Mutating a Minibinder Against a Phage Integrase Domain

The target is a Moorellaceae protein containing a phage integrase N-terminal SAM-like domain, and the sequence used may be just one domain of it. The site is a helical surface with an adjoining loop, where hydrophobic side chains lie among polar and charged ones. The binder has 68 residues and meets this site mainly through the first of its two helices.

Target sequence: MTGIERNLVIQFEKIAKHVRENSFQSRKRYRWIFIQFLKFVAITYRLQNIKNLAEKHVIAYVTKLIDENKAQSTILSHLSVIRFYFTKIGLPEIAPNQEIFTMSKTLTKK

Starting binder: QESETIEEIIEKLRFNLGLFILFFRYFIKSGDDMTPEERDRLIKKIKKLAKKIGEFADELEKAIEEQQ

Here is the predicted structure of the unmutated complex.
Amino acid sequence: MTGIERNLVIQFEKIAKHVRENSFQSRKRYRWIFIQFLKFVAITYRLQNIKNLAEKHVIAYVTKLIDENKAQSTILSHLSVIRFYFTKIGLPEIAPNQEIFTMSKTLTKK
Amino acid sequence: QESETIEEIIEKLRFNLGLFILFFRYFIKSGDDMTPEERDRLIKKIKKLAKKIGEFADELEKAIEEQQ
Repeated sequence: MTGIERNLVIQFEKIAKHVRENSFQSRKRYRWIFIQFLKFVAITYRLQNIKNLAEKHVIAYVTKLIDENKAQSTILSHLSVIRFYFTKIGLPEIAPNQEIFTMSKTLTKK
Repeated sequence: QESETIEEIIEKLRFNLGLFILFFRYFIKSGDDMTPEERDRLIKKIKKLAKKIGEFADELEKAIEEQQ
């Protein structure tokens, strides 16, 4: 792990240690996912300050996941985690959450 | 065919619509600040998503007709 990557991860972990929502296992998975995003941004943009994370970094990361042919559920879960931590860090809201696209209200049992 | 086939198609359609909105909003907000290569890549992703949306809409139409 490069120094730029380590620097961003350390900044994130200082914030994440105070986040107590969700179960221990969910928090571990959420942090792991966000760290993958941070490593990508650190290498791709040489970002030094976590407060400079922006929508362009999210677009680039989602594009990477699409290009790697990741499953729909994987892309949605990663985007959900990124939105969650953007809120905890105090970053600008990224595009509408995927809430309206995860469950159909027209589902009927017959 | 079970109603889950319609639900699966709707989920795929909603997912691709969500991605389309994410990329298109970003294009509108930041397109002028992109390099030509960045813009071209983003437009290609938007076009691919639009094509998938059309394909899943066609599948949805067929699935509804078969249910009726």

Nothing here is measured in a laboratory: every structure and every effect is computed. Each mutant changes one binder residue and is compared with the parent, the best design up to that point.

1. Problem: Binder G18, in helix 1, only grazes target F101. What does G18S do? Solution: The predicted effect is neutral, and the parent stays. Serine rests against target N97 and hydrogen bonds to it, perhaps gaining no more than it gives up in bonds to water.

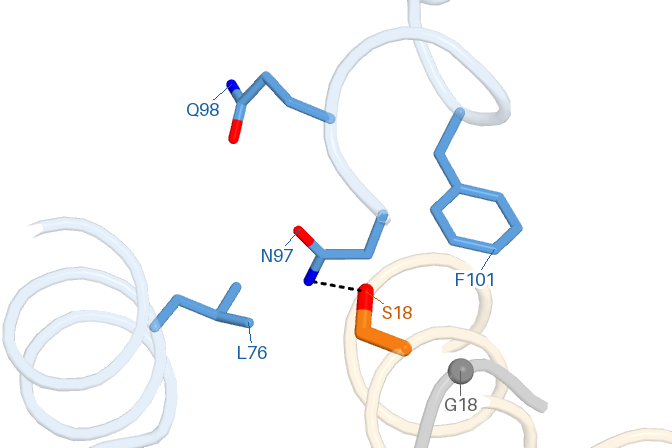
G18S near target N97 and F101, with the old side chain gray, the new one orange and target residues blue. The close-ups each come from a single predicted structure, whose polar contacts are dashed; the text follows the consensus of the predictions, so the two can differ.

2. Problem: How does G18E fare, with a long acidic side chain replacing the same glycine beside target F101? Solution: It is predicted to be tolerated, without displacing the parent. Glutamate lies against target L76, L79 and F101 and forms a salt bridge with R83, while binder I21 picks up target Q98. The cost of putting a charge among hydrophobic groups may cancel these gains.

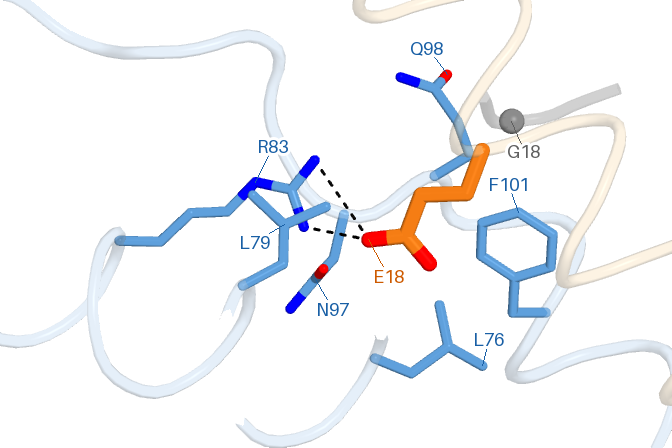
G18E with target L76, L79, R83 and F101.

3. Problem: Binder R14, in helix 1, hydrogen bonds to the backbone of target I100 and leans on F101. What follows from R14A? Solution: The predicted effect is strongly positive, and this mutant becomes the parent. Alanine only brushes target I100, F101, M103 and S104, but binder L19 now reaches target F101. Arginine may have kept the helix from settling against this largely hydrophobic stretch, despite its hydrogen bond.

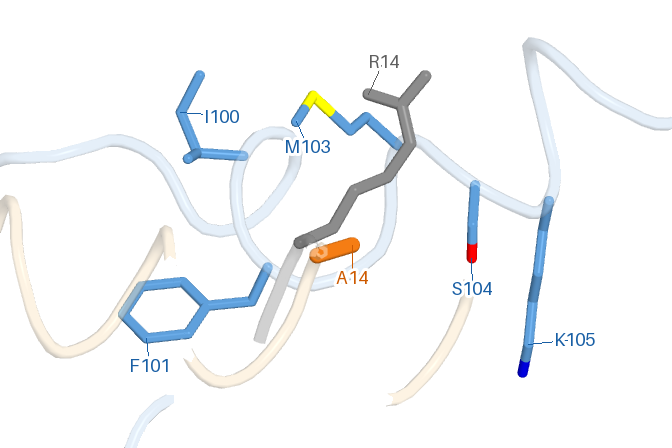
R14A beside target I100, F101, M103 and S104.

4. Problem: Binder E65, in helix 2, has no lasting contact with the target. Does reversing its charge with E65K matter? Solution: The prediction is essentially unchanged, so the parent remains. Lysine also finds no steady partner, probably because this position is too far from the interface.

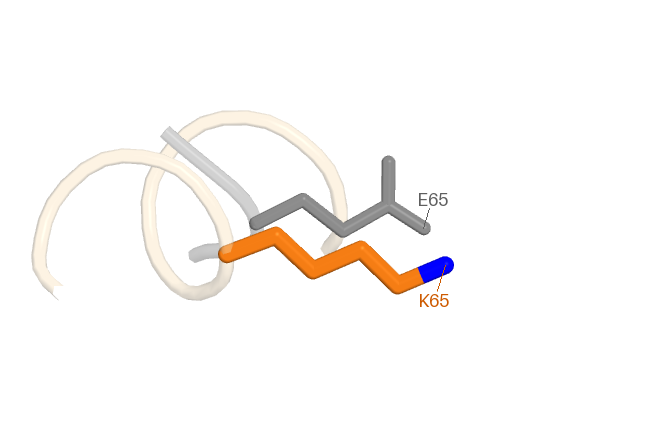
E65K, with no target residue close enough to be drawn.

5. Problem: Binder L22, in helix 1, sits against target I59, V62 and P96. What is the effect of L22M? Solution: It is predicted to be advantageous, and the parent now carries R14A and L22M. Methionine keeps I59 and P96, gives up V62, and adds L79 and F101. Binder F15 also gains target F101, while binder F23 loses target I66. A flexible, unbranched, nonpolar chain seems to reach further into this hydrophobic patch.

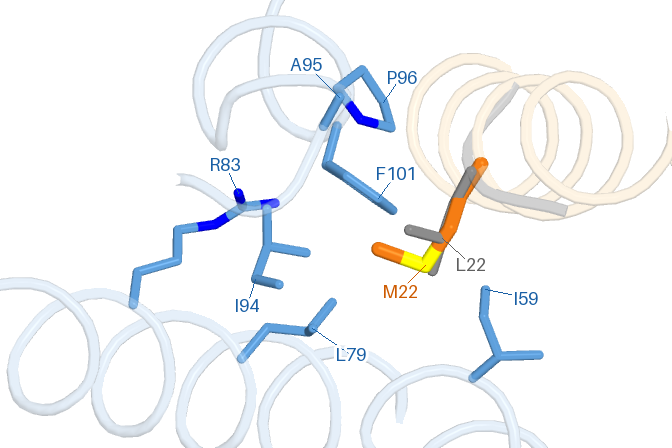
L22M among target I59, L79, P96 and F101.

6. Problem: Binder L17, in helix 1, touches target M103. What happens with the smaller, more polar side chain of L17T? Solution: The mutation is predicted to be tolerated, and the parent is kept. Threonine still touches M103, suggesting that this contact does not need a full leucine.

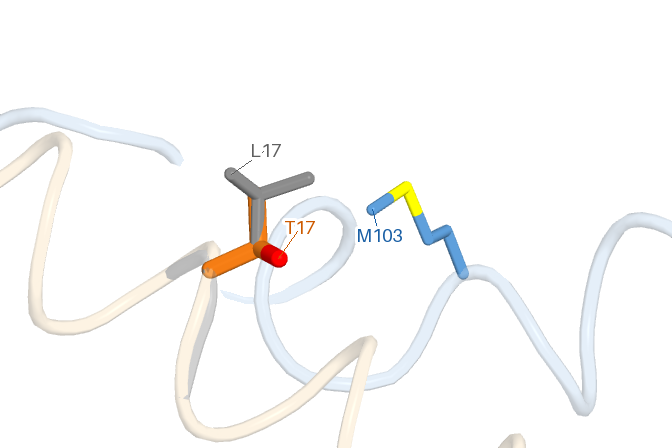
L17T next to target M103.

7. Problem: Binder M22 nestles among target I59, L79, P96 and F101. How does M22R compare? Solution: The predicted effect is strongly negative, and methionine stays. Arginine retains I59 and L79 and hydrogen bonds to the backbone of target A95, but loses P96 and F101. Binder A14 and L17 leave target M103, and binder L19 leaves target F101. The charged tip probably suits this nonpolar patch poorly and shifts the helix.

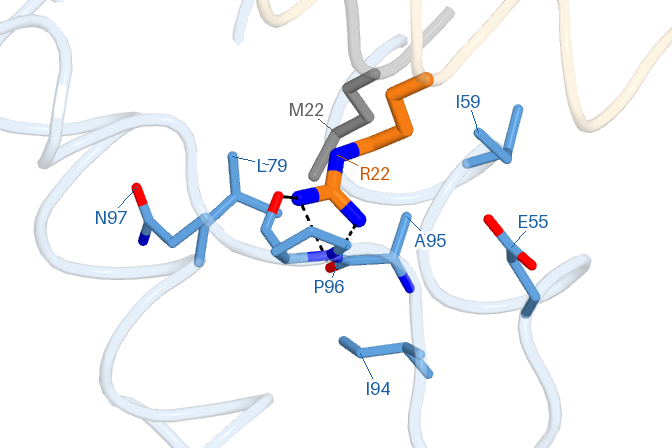
M22R with target I59, L79, A95 and P96.

8. Problem: Binder Y26, in helix 1, lies across target E55, K56 and I59. What does Y26A do? Solution: It is predicted to be severely damaging and is not kept. Alanine reaches only I59, and binder L17 loses target M103. The broad tyrosine ring likely covers the carbon chains of E55 and K56 in a way a methyl group cannot.

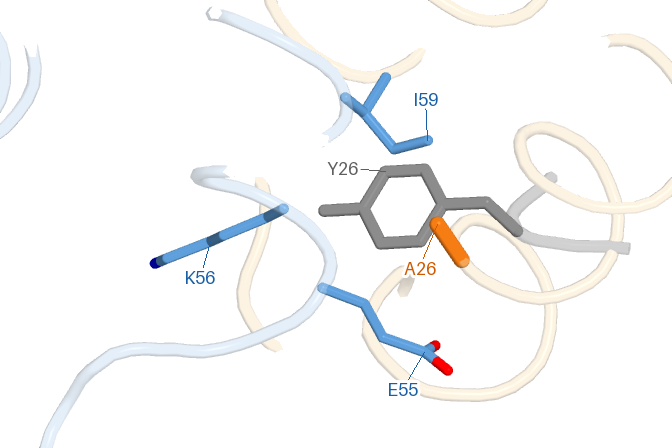
Y26A facing target E55, K56 and I59.

9. Problem: In the parent, binder R25 of helix 1 rests on A95 in the target's loop. What comes of R25K, which preserves the charge? Solution: The predicted effect is negative, so arginine remains. Lysine still meets A95, though binder F15 loses target F101. The local contacts do not explain the result, but charge alone appears insufficient.

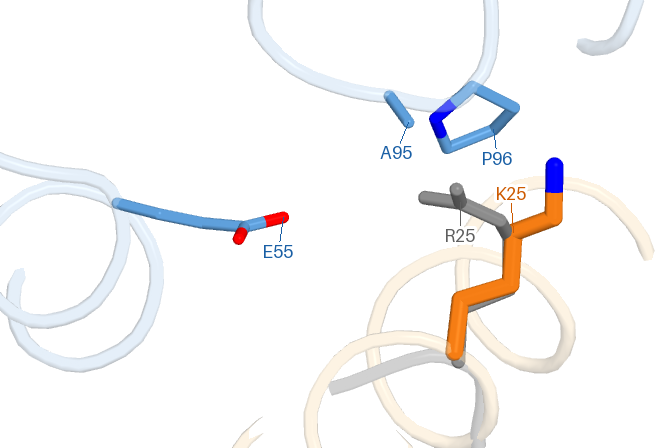
R25K near target E55, A95 and P96.

10. Problem: Binder L19, in helix 1, contacts target I66 and F101. How does the larger ring of L19Y fare? Solution: The mutation is predicted to be highly damaging, and the parent stands. Tyrosine keeps both partners and adds target V62 and I75, yet it may crowd the space or bury its hydroxyl without a partner. More contacts need not mean a better fit.

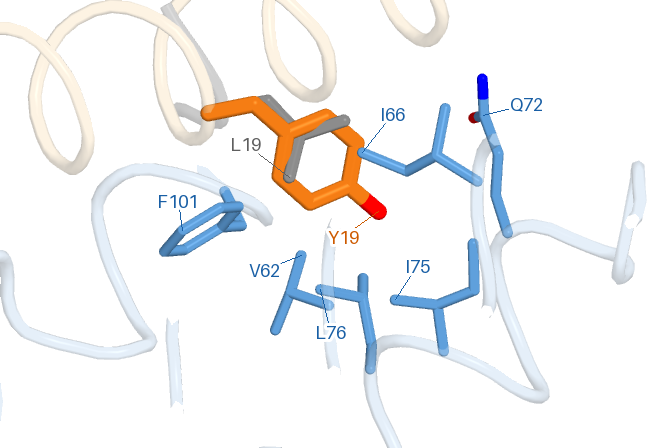
L19Y among target V62, I66, I75 and F101.

11. Problem: Binder K29, in helix 1, forms a salt bridge with target E55. What is the result of K29L? Solution: The predicted effect is negative, and lysine is retained. Leucine makes no stable target contact, and binder F15, L17 and K45 lose their hold on target F101, M103 and T63, respectively. The charge pair probably helps anchor this end of the helix.

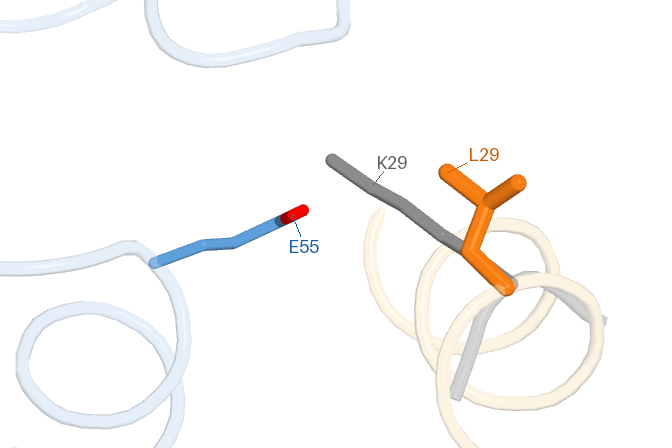
K29L opposite target E55.

12. Problem: Binder K12, in helix 1, only skims target Q72. Does K12L make a difference? Solution: It is predicted to be damaging and is dropped. Leucine skims Q72 just as lightly, while binder F23 gains target I66 and binder F15 loses target F101. These contacts offer no clear cause, though a mostly exposed position may prefer a polar residue.

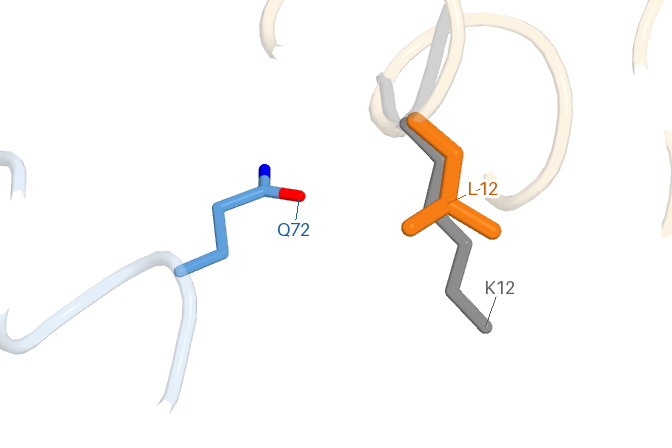
K12L near target Q72.

13. Problem: What happens when binder M22, with its contacts to target I59, L79, P96 and F101, takes the mutation M22I? Solution: The predicted effect is strongly negative, leaving the parent in place. Isoleucine holds only P96 and F101. Binder E7 gains target T108, but binder A14, L17 and L19 lose the same contacts as in mutant 7. Hydrophobicity is apparently not enough: a shorter chain branched near the backbone seems unable to span the patch.

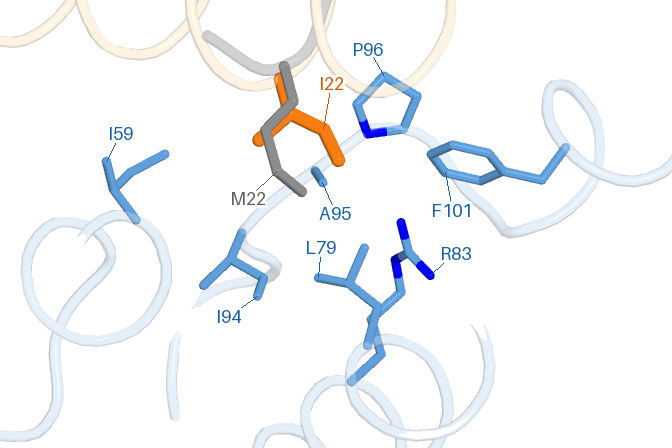
M22I with target I59, L79, P96 and F101.

14. Problem: Binder E11, in helix 1, lightly touches target Q72, S104 and K105. What does E11T do? Solution: The mutation is predicted to be damaging, so glutamate stays. Threonine hydrogen bonds to S104, but binder F15 and L17 lose target F101 and M103. Removing the negative charge near K105 may be costly, as may threonine's poorer fit in a helix.

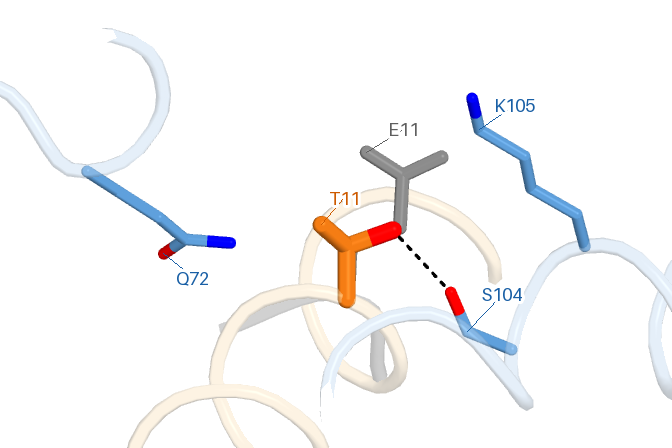
E11T beside target Q72, S104 and K105.

15. Problem: Binder Y26 covers target E55, K56 and I59. How does Y26I compare? Solution: The predicted effect is strongly negative, and tyrosine is kept. Isoleucine touches E55 and I59 but misses K56. Binder F15 and F23 lose target F101 and V62, and the salt bridge from binder K45 to target D67 disappears. Together with mutant 8, this suggests that the position needs the reach or flat face of the ring.

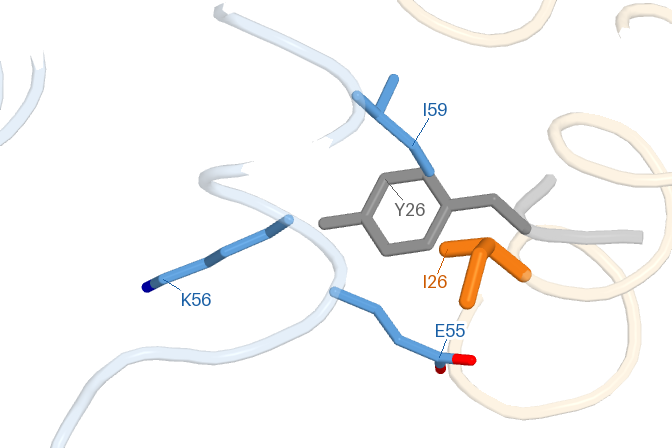
Y26I facing target E55, K56 and I59.

16. Problem: What follows when binder E11, loosely touching target Q72, S104 and K105, is shortened by E11D? Solution: This mutation is predicted to be tolerated, and the parent is unchanged. Aspartate hydrogen bonds to S104 and forms a salt bridge with K105. Threonine also bonds to S104 yet fares worse, so the retained charge may be what matters.

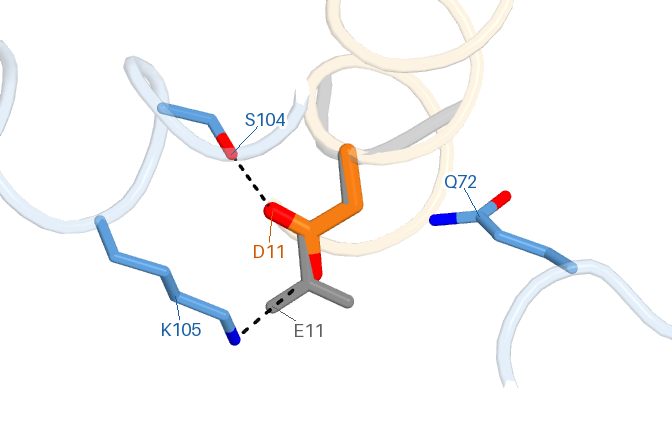
E11D beside target Q72, S104 and K105.

17. Problem: In the parent, binder A14 sits against target M103. What is the effect of A14Y? Solution: The predicted effect is neutral, and alanine stays. Tyrosine contacts target T102 and M103. Binder E7 and I10 gain target M103 and binder F23 gains target I66, while binder F15 and L17 lose target F101 and M103. Since a large ring is accepted, arginine's drawback here may be its charge or geometry more than its size.

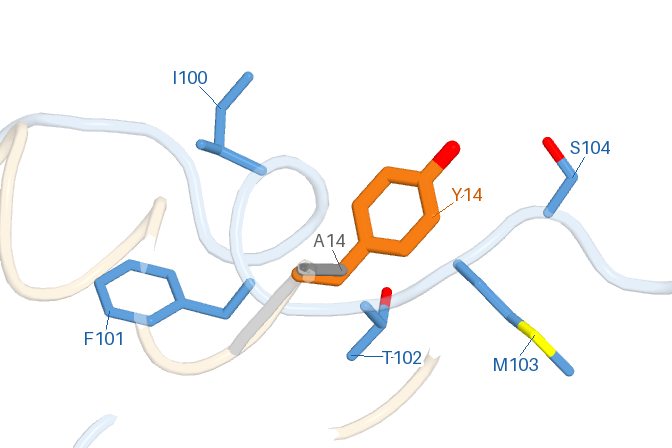
A14Y with target F101, T102 and M103.

The best design overall is mutant 5, which carries R14A and L22M. It is predicted to be far better than the starting binder, and its modelled interface is confident.

Final binder: QESETIEEIIEKLAFNLGLFIMFFRYFIKSGDDMTPEERDRLIKKIKKLAKKIGEFADELEKAIEEQQ

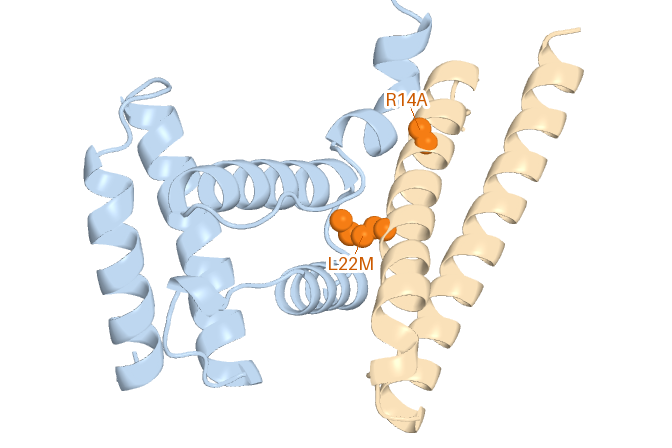
The whole final complex, with the target pale blue, the binder pale orange and the side chains that differ from the start as orange spheres.

Against this target, the predictions favor a helix with a closely fitted hydrophobic face. At binder position 22 they favor methionine, spanning target I59, L79, P96 and F101, over leucine and especially over isoleucine or arginine. Position 19 does better with leucine than tyrosine against target I66 and F101, and position 26 needs its tyrosine over target E55, K56 and I59, with alanine and isoleucine both falling far short. Position 14 accepts uncharged alanine or tyrosine near target M103, but arginine is best avoided. Binder F15 and F23 complete the modelled face, though neither is tested by mutation.

Around that face, the predictions favor keeping binder K29 opposite target E55, an acidic residue at position 11 near target K105, arginine at 25 and lysine at 12. Positions 17, 18 and 65 tolerate the changes tried. They do not favor swapping the flanking lysines for leucine, or choosing a side chain merely because it adds a contact or a hydrogen bond.